# Redesigning a helical minibinder against an ArsR-family regulator, edit by edit

The target is an ArsR family transcriptional regulator, a member of a family of DNA-binding proteins, and the sequence here may be only one domain of it. The site poses a mixed chemical problem. A strand running from Gln204 to Ala207 offers backbone groups that want hydrogen-bond partners. Around it lie greasy side chains (Leu206, Phe219, Pro221, Leu225), several histidines (His202, His213, His214) and scattered charges such as Glu189, Asp193 and Arg205. A binder has to cover the greasy parts without leaving the polar ones unsatisfied.

Both the complexes and the binding outcomes below are computed from models of target and binder together; none of it is measured.

Target sequence: MERDGDAVTPLESRTRSRVLHLVSTDGPITAAELGRELDLTPAAVRRHLDALVEQGAITEHEPVGARRGRGRPARAYVVAAAGHRALETDYDALAVDVLRFLKEQVGSGAVSEFARERIAALEERYAARLAEAGDDPSARTEALVTALTEDGFAATARPVGAGGLTGVQLCQGHCPVQQVAAEFPAFCEAETDAFSRLLGVHVQRLATLAGGHHVCTTFIPTAELARKPRVGSGVDQETDHITEGFSS

The binder is an 89-residue helical minibinder. In the starting model, helix 1 supplies most of the nonpolar contact, through Phe6, Phe9, Leu10, Ile14, Phe17, Tyr18 and Leu21. Helix 2 adds polar contacts through Arg41, Asp45 and Arg46, the last in a salt bridge with target Glu189. Each mutant carries one edit and is compared with the incumbent, the best design so far.

Starting binder: SDEEKFERFLQNKIMAFYVYLELGEEVGGNKDFEKRIDKARKSIDRAQSEEEVYDIISKLLKELIEETDSEKLKEAFKKALEKVTKFFQ

Predicted structure:
């Protein structure tokens, strides 16, 4: 478990990460066992364990068949929910490091191209799903929600609107690449563009997890509104056909 | 509340979308203005605050007012700017 180079005490930070790693691999594990593995005193190990407990990364665990002396129970530790989530985000941080390196060595255009290529593969899979749903805009939106949820975005959709201008809000409660998207906006931009192509309308991104909000949400205008090309001024009337007799 | 602020922020972006839709009607056929409007709409995607949304929209409209030779378009852009300013105030 590497922190973002919080170098207040580099040795202390490294040791705390080693403790968490051992708890994840060898838990339930006691301070005494950790002390032997790390060549540290039990008191030094307990200080790190207390900090990790306070952070929610580990929690105390009652060992099976443990004997308890008077007033001093044997304590073992396992990784807690926050520790599991922190371990999962290690790959996100590595991905950010790789993309920063790519940007520095090749340029920001390379990162944008990679984002578009990665999203294009997802778009291709989703296009097949939407094609199976047919031409009905509501059915296509539901297919998109299902596909996003299967990919881990925790997607939902709901109707919204007022004053005759209506649409659907597509919500994504989770983003598997949130740290990447936060540093490299090209990923959310490519995703938004893909949604527009998949749905055949211009969509409006309203909020992103990458931007610090609690949900990603995209506004999808009502299909009738989106089908008024360039829009809504009466251009969809066929009354001018006579004046267009010369058009091919 | 934080929920009320968030919903207002979303409403601001939806309002911006409809403003761009109306502007697209007014400038139909002018490829330069259509591209400018589309770029601003995409910039709204990245906006993180009400102030940022307002700044993007108002800047676009002020620029189009200055750049158009059409009095009809200029008046439409001025009316849109007035509407946007009222909405954010």
């Amino acid at each position: 478990m590497e922190r973002d180079g919080d170098a207040v005490t580099p040795l202390e930070s490294r040791t705390r990460s080693r403790v968490l790693h051992l708890v994840s691999t060898d838990g339930p594990i006691t301070a005494a066992e950790l002390g032997r593995e790390l060549d540290l005193t039990p008191a030094a190990v307990r200080r790190h364990l207390d900090a990790l407990v306070e952070q929610g990364a580990i929690t105390e665990h009652e060992p099976v068949g443990a004997r308890r002396g008077r007033g001093r129970p044997a304590r073992a530790y396992v990784v807690a929910a926050a520790g599991h989530r922190a371990l999962e985000t290690d790959y996100d941080a590595l991905a950010v490091d790789v993309l920063r390196f790519l940007k520095e060595q090749v340029g920001s255009g390379a990162v944008s191209e990679f984002a578009r290529e990665r999203i294009a593969a997802l778009e291709e899979r989703y296009a097949a799903r939407l094609a199976e749903a047919g031409d009905d805009p509501s059915a296509r939106t539901e297919a998109l929600v299902t596909a996003l949820t299967e990919d881990g975005f925790a997607a939902t959709a709901r109707p919204v609107g007022a004053g005759g201008l209506t649409g659907v809000q597509l919500c994504q409660g989770h983003c598997p690449v949130q740290q990447v998207a936060a540093e490299f906006p090209a990923f959310c931009e490519a995703e938004t563009d893909a949604f527009s192509r998949l749905l055949g309308v211009h969509v409006q991104r309203l909020a992103t997890l990458a931007g610090g909000h609690h949900v990603c949400t995209t506004f999808i205008p009502t299909a009738e509104l989106a089908r008024k090309p360039r829009v809504g001024s009466g251009v969809d009337q066929e009354t001018d056909h006579i004046t267009e007799g010369f058009s091919s | 509340s934080d929920e009320e602020k968030f919903e207002r922020f979303l409403q601001n972006k939806i309002m911006a979308f409809y403003v761009y839709l109306e502007l697209g009607e007014e400038v139909g056929g002018n490829k330069d203005f259509e591209k400018r409007i589309d770029k601003a709409r995409k910039s709204i995607d990245r906006a993180q605050s009400e102030e940022e949304v307002y700044d993007i929209i108002s800047k676009l409209l002020k620029e189009l007012i200055e750049e158009t030779d059409s009095e009809k378009l200029k008046e439409a852009f001025k009316k849109a700017l007035e509407k946007v300013t009222k909405f954010f105030q």

## E25F

Glu25 sits towards the end of helix 1 and only grazes target Val231, Gly232 and Ser233. The edit swaps its negative charge for a large aromatic ring.

It is predicted to be tolerated, with about the same binding, so the incumbent stays. The pose shifts, Phe25 just brushes Leu225, and binder Tyr18 loses its own contact with Leu225. Probably one marginal greasy contact has replaced another.

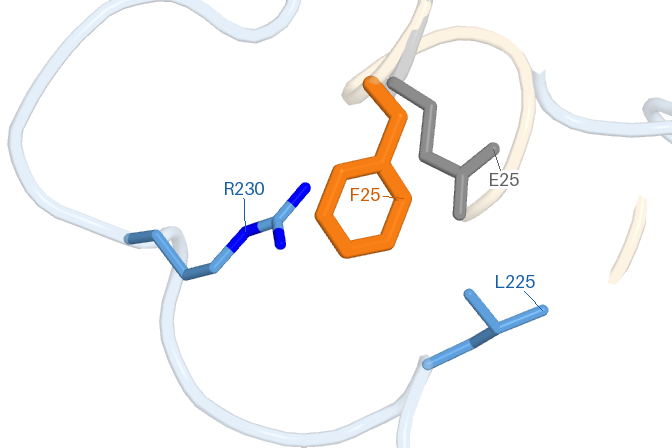
E25F, with the old side chain in gray, the new one in orange and target residues Leu225 and Arg230 in blue. Throughout, dashed lines are the polar contacts of just the one model drawn; a bond that most other predictions lack is treated as absent in the text.

## L10K

Leu10, in the middle of the helix 1 face, rests against target Leu206 and Thr217. The edit puts a long, positively charged side chain there.

The modelled interaction gets much weaker, and the incumbent stays. The model no longer settles on a reliable placement, so no new contacts can be read from it. The likely reason is that a charge is costly to bury against leucine.

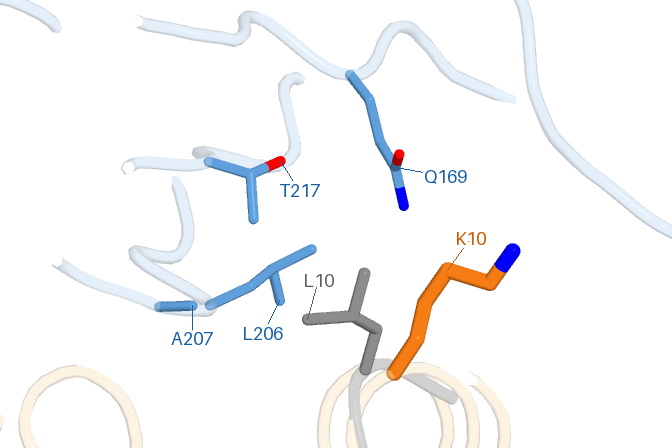
L10K, laid onto the earlier design's pose, beside target residues Gln169, Leu206, Ala207 and Thr217.

## R41L

Arg41 is on helix 2, where its side chain hydrogen-bonds to the backbone of target Val203. Leucine cannot make that bond.

Predicted binding is essentially unchanged, and the incumbent stays. The pose shifts, and Leu41 makes only slight contact with His202 and Gln204. The lost hydrogen bond seems to be worth little in this design, or the shift makes up for it.

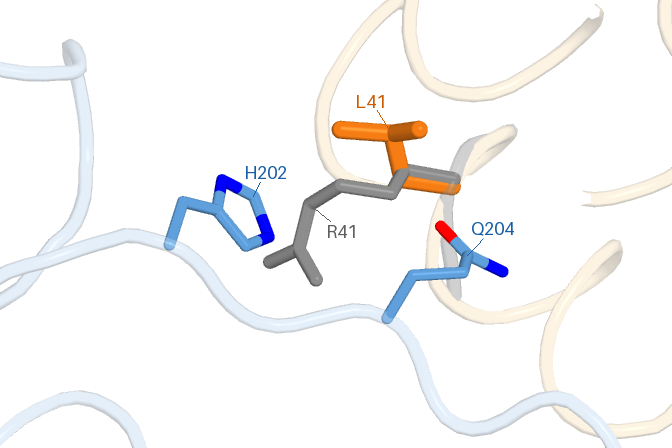
R41L, with the old binder laid onto the new pose, beside target residues His202 and Gln204.

## E25D

Back at position 25, the edit keeps the negative charge of the incumbent's Glu25 but shortens the side chain. The old residue has only its glancing contacts with Val231, Gly232 and Ser233 to lose.

This edit too is predicted to be tolerated, with no real change, and it is not carried forward. Asp25 has no steady contact with the target, which suggests that the glancing ones contribute little.

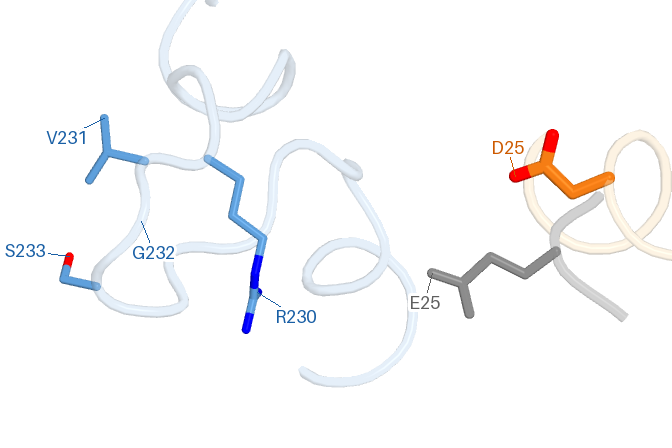
E25D, beside target residues Arg230, Val231, Gly232 and Ser233.

## Q48I

Gln48 lies in the loop after helix 2 and hydrogen-bonds to target His213. The edit replaces this polar side chain with a branched, nonpolar one.

The computed outcome is about level, and the incumbent keeps its glutamine. The pose shifts and Ile48 now rests against His213. Nonpolar contact with the histidine ring may compensate for the missing hydrogen bond.

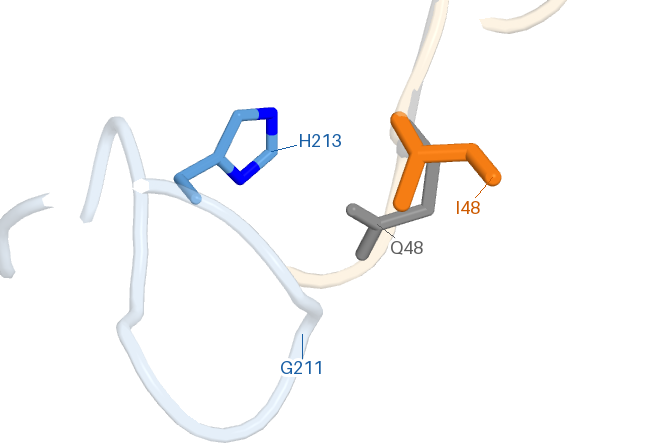
Q48I, with the old binder laid onto the new pose, beside target residues Gly211 and His213.

## F6V

Phe6, near the start of helix 1, nestles among target Ala207, His213, His214 and Val215. Valine is also nonpolar, but much smaller and not aromatic.

The edit is predicted to be damaging, and the incumbent stays. The mutant has no dependable modelled placement, so its contacts cannot be compared. A likely cause is that valine is too small to fill the space of the ring.

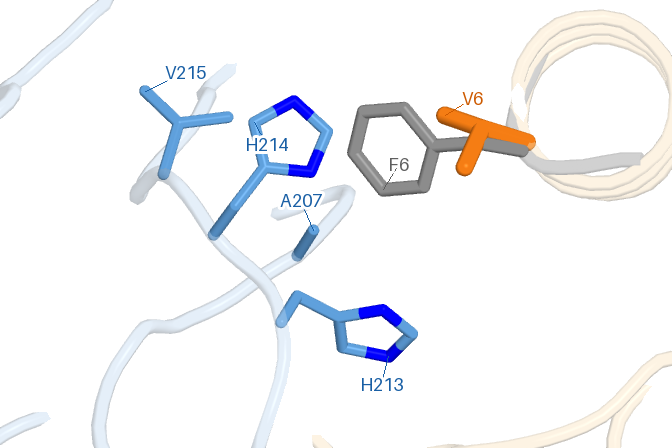
F6V, laid onto the earlier design's pose, beside target residues Ala207, His213, His214 and Val215.

## D45E

Asp45, on helix 2, hydrogen-bonds to target Gln204 and to the backbone of Arg205, and also lies against Arg205. The edit keeps the charge and lengthens the side chain by one carbon.

The modelled interaction gets much stronger, and this mutant becomes the incumbent. Glu45 keeps the hydrogen bond to the Arg205 backbone and touches both Gln204 and Arg205, though its hydrogen bond to Gln204 is gone. The pose shifts as well: Leu21 gains Ala226, the backbone of Arg41 bonds to Gln204, and Tyr18 loses Leu225. The extra reach beside a positively charged arginine probably helps, but the shift may contribute too.

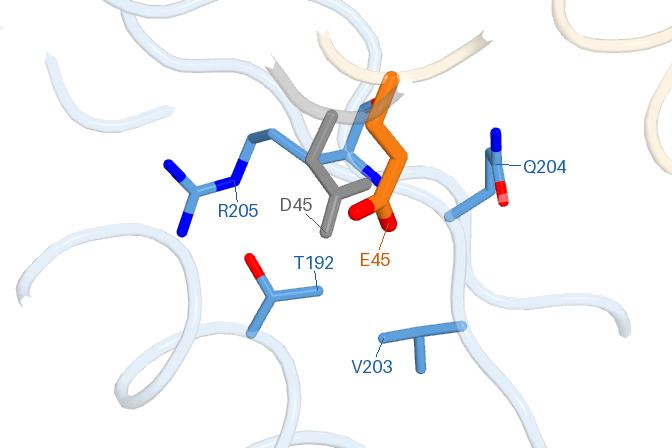
D45E, beside target residues Thr192, Val203, Gln204 and Arg205.

## G24L

Gly24, near the end of helix 1, has no side chain and no steady contact with the target. The edit introduces a medium-sized nonpolar one.

It is predicted to be advantageous, a plain gain on top of D45E, and the double mutant is the new incumbent. Leu24 lies against target His202, and neighbouring Leu21 picks up Pro221. The simplest reading is added nonpolar contact where there was none.

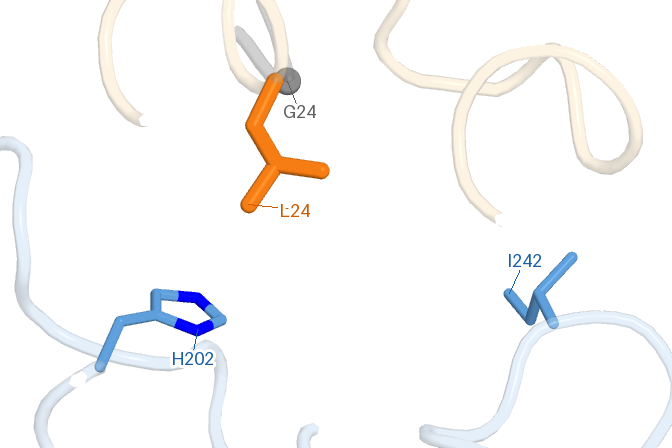
G24L, beside target residues His202 and Ile242.

## I44L

Ile44, on helix 2, just touches target Gln204. Leucine has the same size and greasiness but a different shape.

The modelled interaction gets weaker, so isoleucine stays. Leu44 actually makes fuller contact with Gln204, but elsewhere Tyr20 loses both its hydrogen bond to His202 and its contact with that ring, and Leu21 loses Pro221. Those losses may outweigh the local gain.

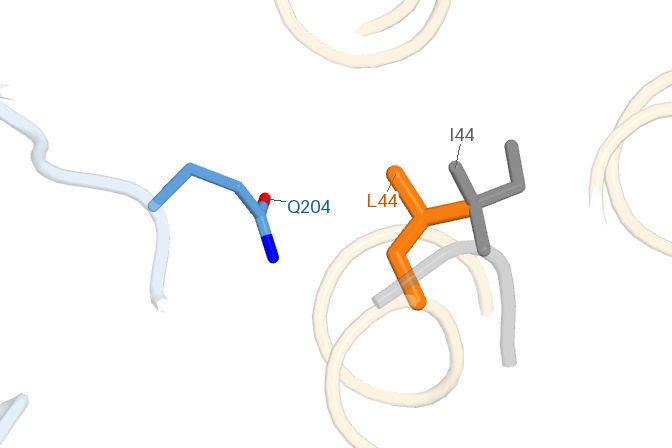
I44L, beside target residue Gln204.

## F9L

Phe9, on helix 1, rests against target His213. The edit trades its aromatic ring for a smaller nonpolar side chain.

Binding is predicted to be weaker, and the incumbent is kept. Leu9 hardly reaches His213, and Tyr20 and Leu21 again lose His202 and Pro221. A new salt bridge between Lys42 and target Asp193 does not rescue the mutant. Leucine is probably too small to replace the ring.

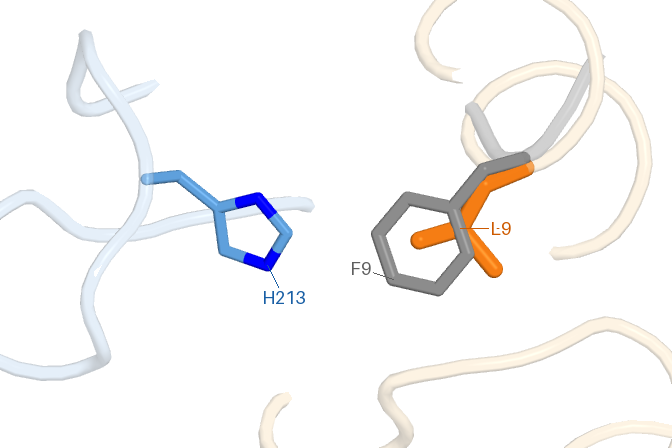
F9L, with the old binder laid onto the new pose, beside target residue His213.

## L23I

Leu23 is on helix 1 but has no steady contact with the target. The edit moves a branch point on a side chain of equal size.

It is predicted to be tolerated, leaving binding about where it was and the incumbent in place. Ile23 does not touch the target either, so a neutral result is unsurprising.

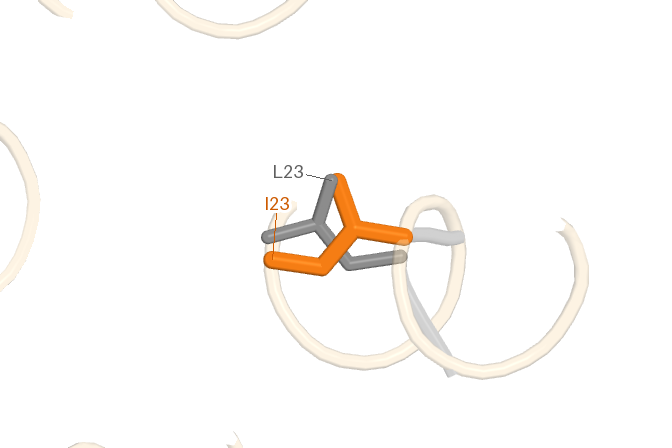
L23I, with the old binder laid onto the new pose and no target residue near enough to be drawn.

## I56V

Ile56 belongs to helix 3, away from the interface. The edit removes one carbon from a nonpolar side chain.

No meaningful change is predicted, and the incumbent stays. Val56 has no steady target contact, just like its predecessor, and the small loss of bulk is apparently absorbed within the binder.

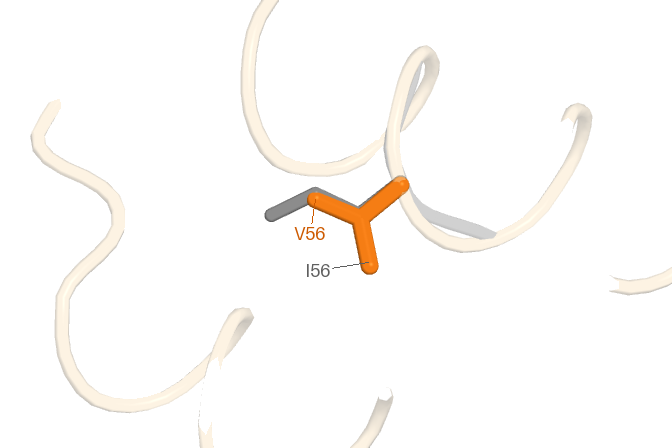
I56V, with the old binder laid onto the new pose and no target residue near enough to be drawn.

## K31V

Lys31, on helix 2, makes no steady contact with the target. The edit replaces its long, charged side chain with a short nonpolar one.

The edit is predicted to be damaging, and lysine is retained. Val31 touches nothing steadily. Glu45 gains a hydrogen bond to Gln204, while Tyr20 loses His202 and Leu21 loses Pro221. Those losses fit the weaker result, but the contacts do not explain why an edit here should cause them.

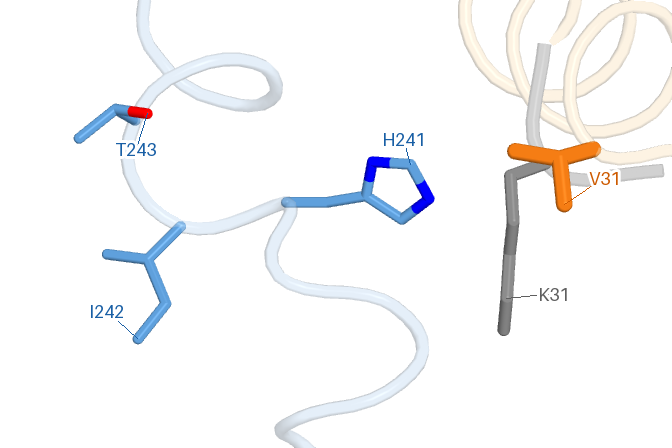
K31V, beside target residues His241, Ile242 and Thr243.

## Y20N

In the incumbent, Tyr20 on helix 1 both hydrogen-bonds to target His202 and lies against it. Asparagine is polar but far smaller, with no ring.

The modelled interaction gets much weaker, and the incumbent stays. Asn20 has no steady contact, the pose shifts, Leu21 loses Pro221, and Arg41 loses its side-chain bond to the Val203 backbone and its contact with Gln204. Lys42 gains a salt bridge with Asp193, to no visible benefit. Asparagine probably lacks the size to hold on to His202.

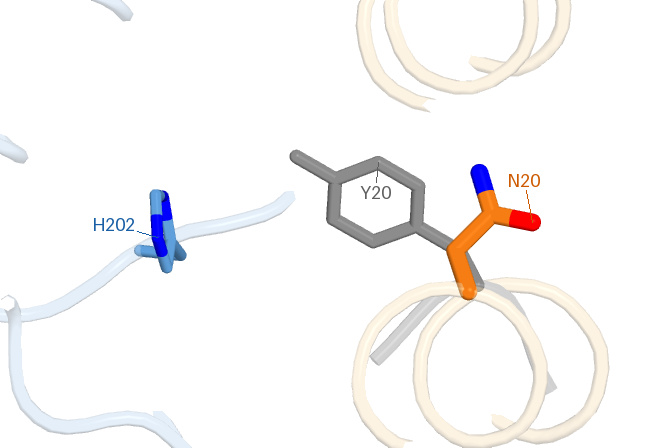
Y20N, beside target residue His202.

## L21K

Leu21, on helix 1, sits among target His202, Pro221, Leu225 and Ala226. The edit replaces it with a longer side chain carrying a positive charge.

This is predicted to be severely damaging, and leucine stays. The pose shifts and Lys21 merely skims Pro229, while Phe17 loses Val203 and Tyr20 loses His202. A charged group is likely a poor fit for such a nonpolar patch.

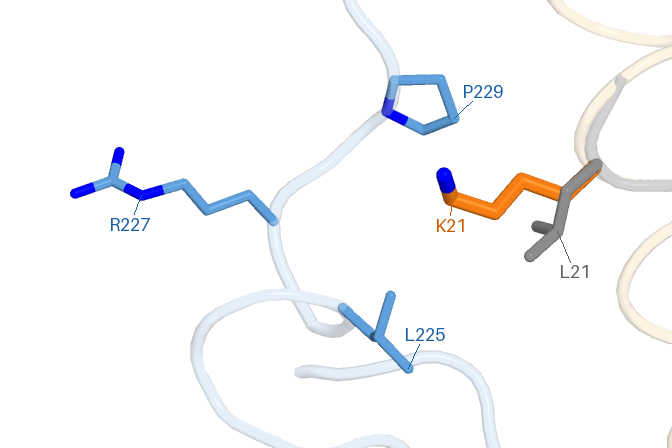
L21K, with the old binder laid onto the new pose, beside target residues Leu225, Arg227 and Pro229.

## R41K

Arg41 now bonds through its side chain to the Val203 backbone and through its own backbone to Gln204, which it also touches. The edit keeps the positive charge on a different side chain.

Predicted binding barely moves, and the incumbent stays. Lys41 keeps the bond to the Val203 backbone but loses both links to Gln204. Lys42 gains a salt bridge with Asp193, and Leu21 loses Pro221. The shared positive charge probably explains why the main hydrogen bond survives.

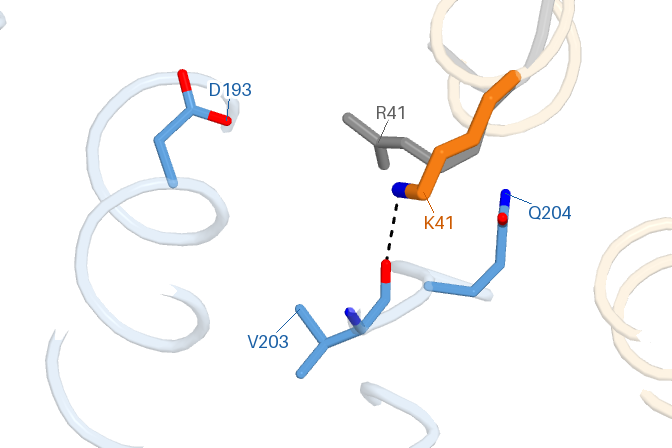
R41K, beside target residues Asp193, Val203 and Gln204.

## K42R

Lys42, on helix 2, comes only loosely near target Asp193. Arginine is also positively charged, with a larger head group.

The edit is predicted to be tolerated, neither helping nor hurting, and is not adopted. Arg42 does form a salt bridge with Asp193, but that bridge seems to add little to the total.

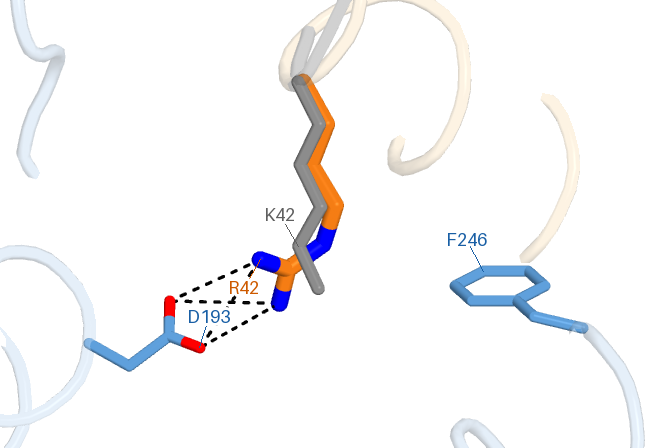
K42R, beside target residues Asp193 and Phe246.

## F17H

Phe17, central on helix 1, touches target His202, Val203, Gln204, Phe219 and Pro221. Histidine keeps a ring, but a smaller and more polar one.

The modelled interaction gets weaker, and phenylalanine stays. His17 gains a side-chain hydrogen bond to the His202 backbone but loses Val203 and Pro221. Arg41 also trades its bond to the Val203 backbone for one to Gln204. The polar ring is probably less at home in these greasy surroundings.

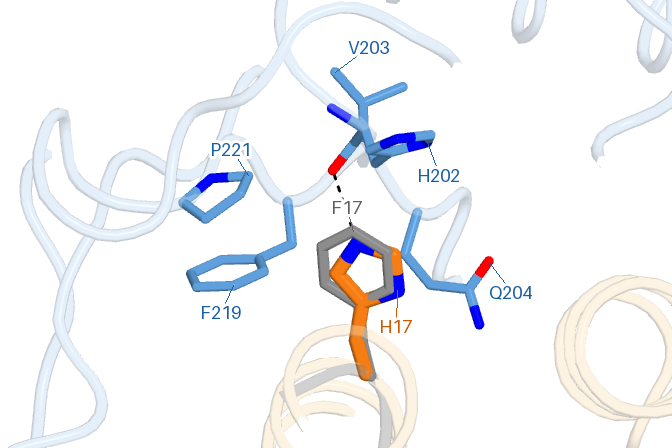
F17H, with the old binder laid onto the new pose, beside target residues His202, Val203, Gln204, Phe219 and Pro221.

## The best design

The overall best is the starting binder with D45E and G24L. Its predicted binding is far stronger than the start's, and its modelled interface is confident.

Final binder: SDEEKFERFLQNKIMAFYVYLELLEEVGGNKDFEKRIDKARKSIERAQSEEEVYDIISKLLKELIEETDSEKLKEAFKKALEKVTKFFQ

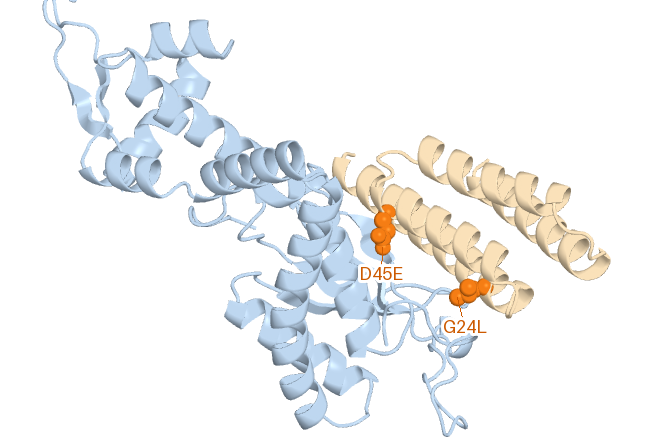
The whole final complex, with the target in pale blue, the binder in pale orange and the side chains that differ from the start as orange spheres.

## What this target wants from a binder

The predictions favor a nonpolar, largely aromatic face on helix 1. Positions 6, 9 and 17 want phenylalanine: smaller or more polar replacements are all predicted to weaken binding. Positions 10 and 21 want leucine, and lysine is the thing to avoid at both. Position 20 favors tyrosine, which can both bond to and lie against His202; asparagine is a poor substitute. Leucine at position 24 adds useful contact with the same histidine.

On helix 2, position 45 wants a negative charge with glutamate's reach, beside Arg205, although the accompanying shift in pose leaves some doubt about the cause. Isoleucine is preferred over leucine at 44, and lysine over valine at 31, the latter for reasons the contacts leave open.

Other positions are more forgiving. Position 41 accepts leucine in the starting design and lysine in the later one, 48 accepts glutamine or isoleucine, and 25 tolerates quite different side chains. A salt bridge to Asp193 from position 42 looks attractive but brings no predicted gain. The general lesson is to protect the greasy core and the His202 contacts first, and not to expect an extra charge pair to make up for losing them.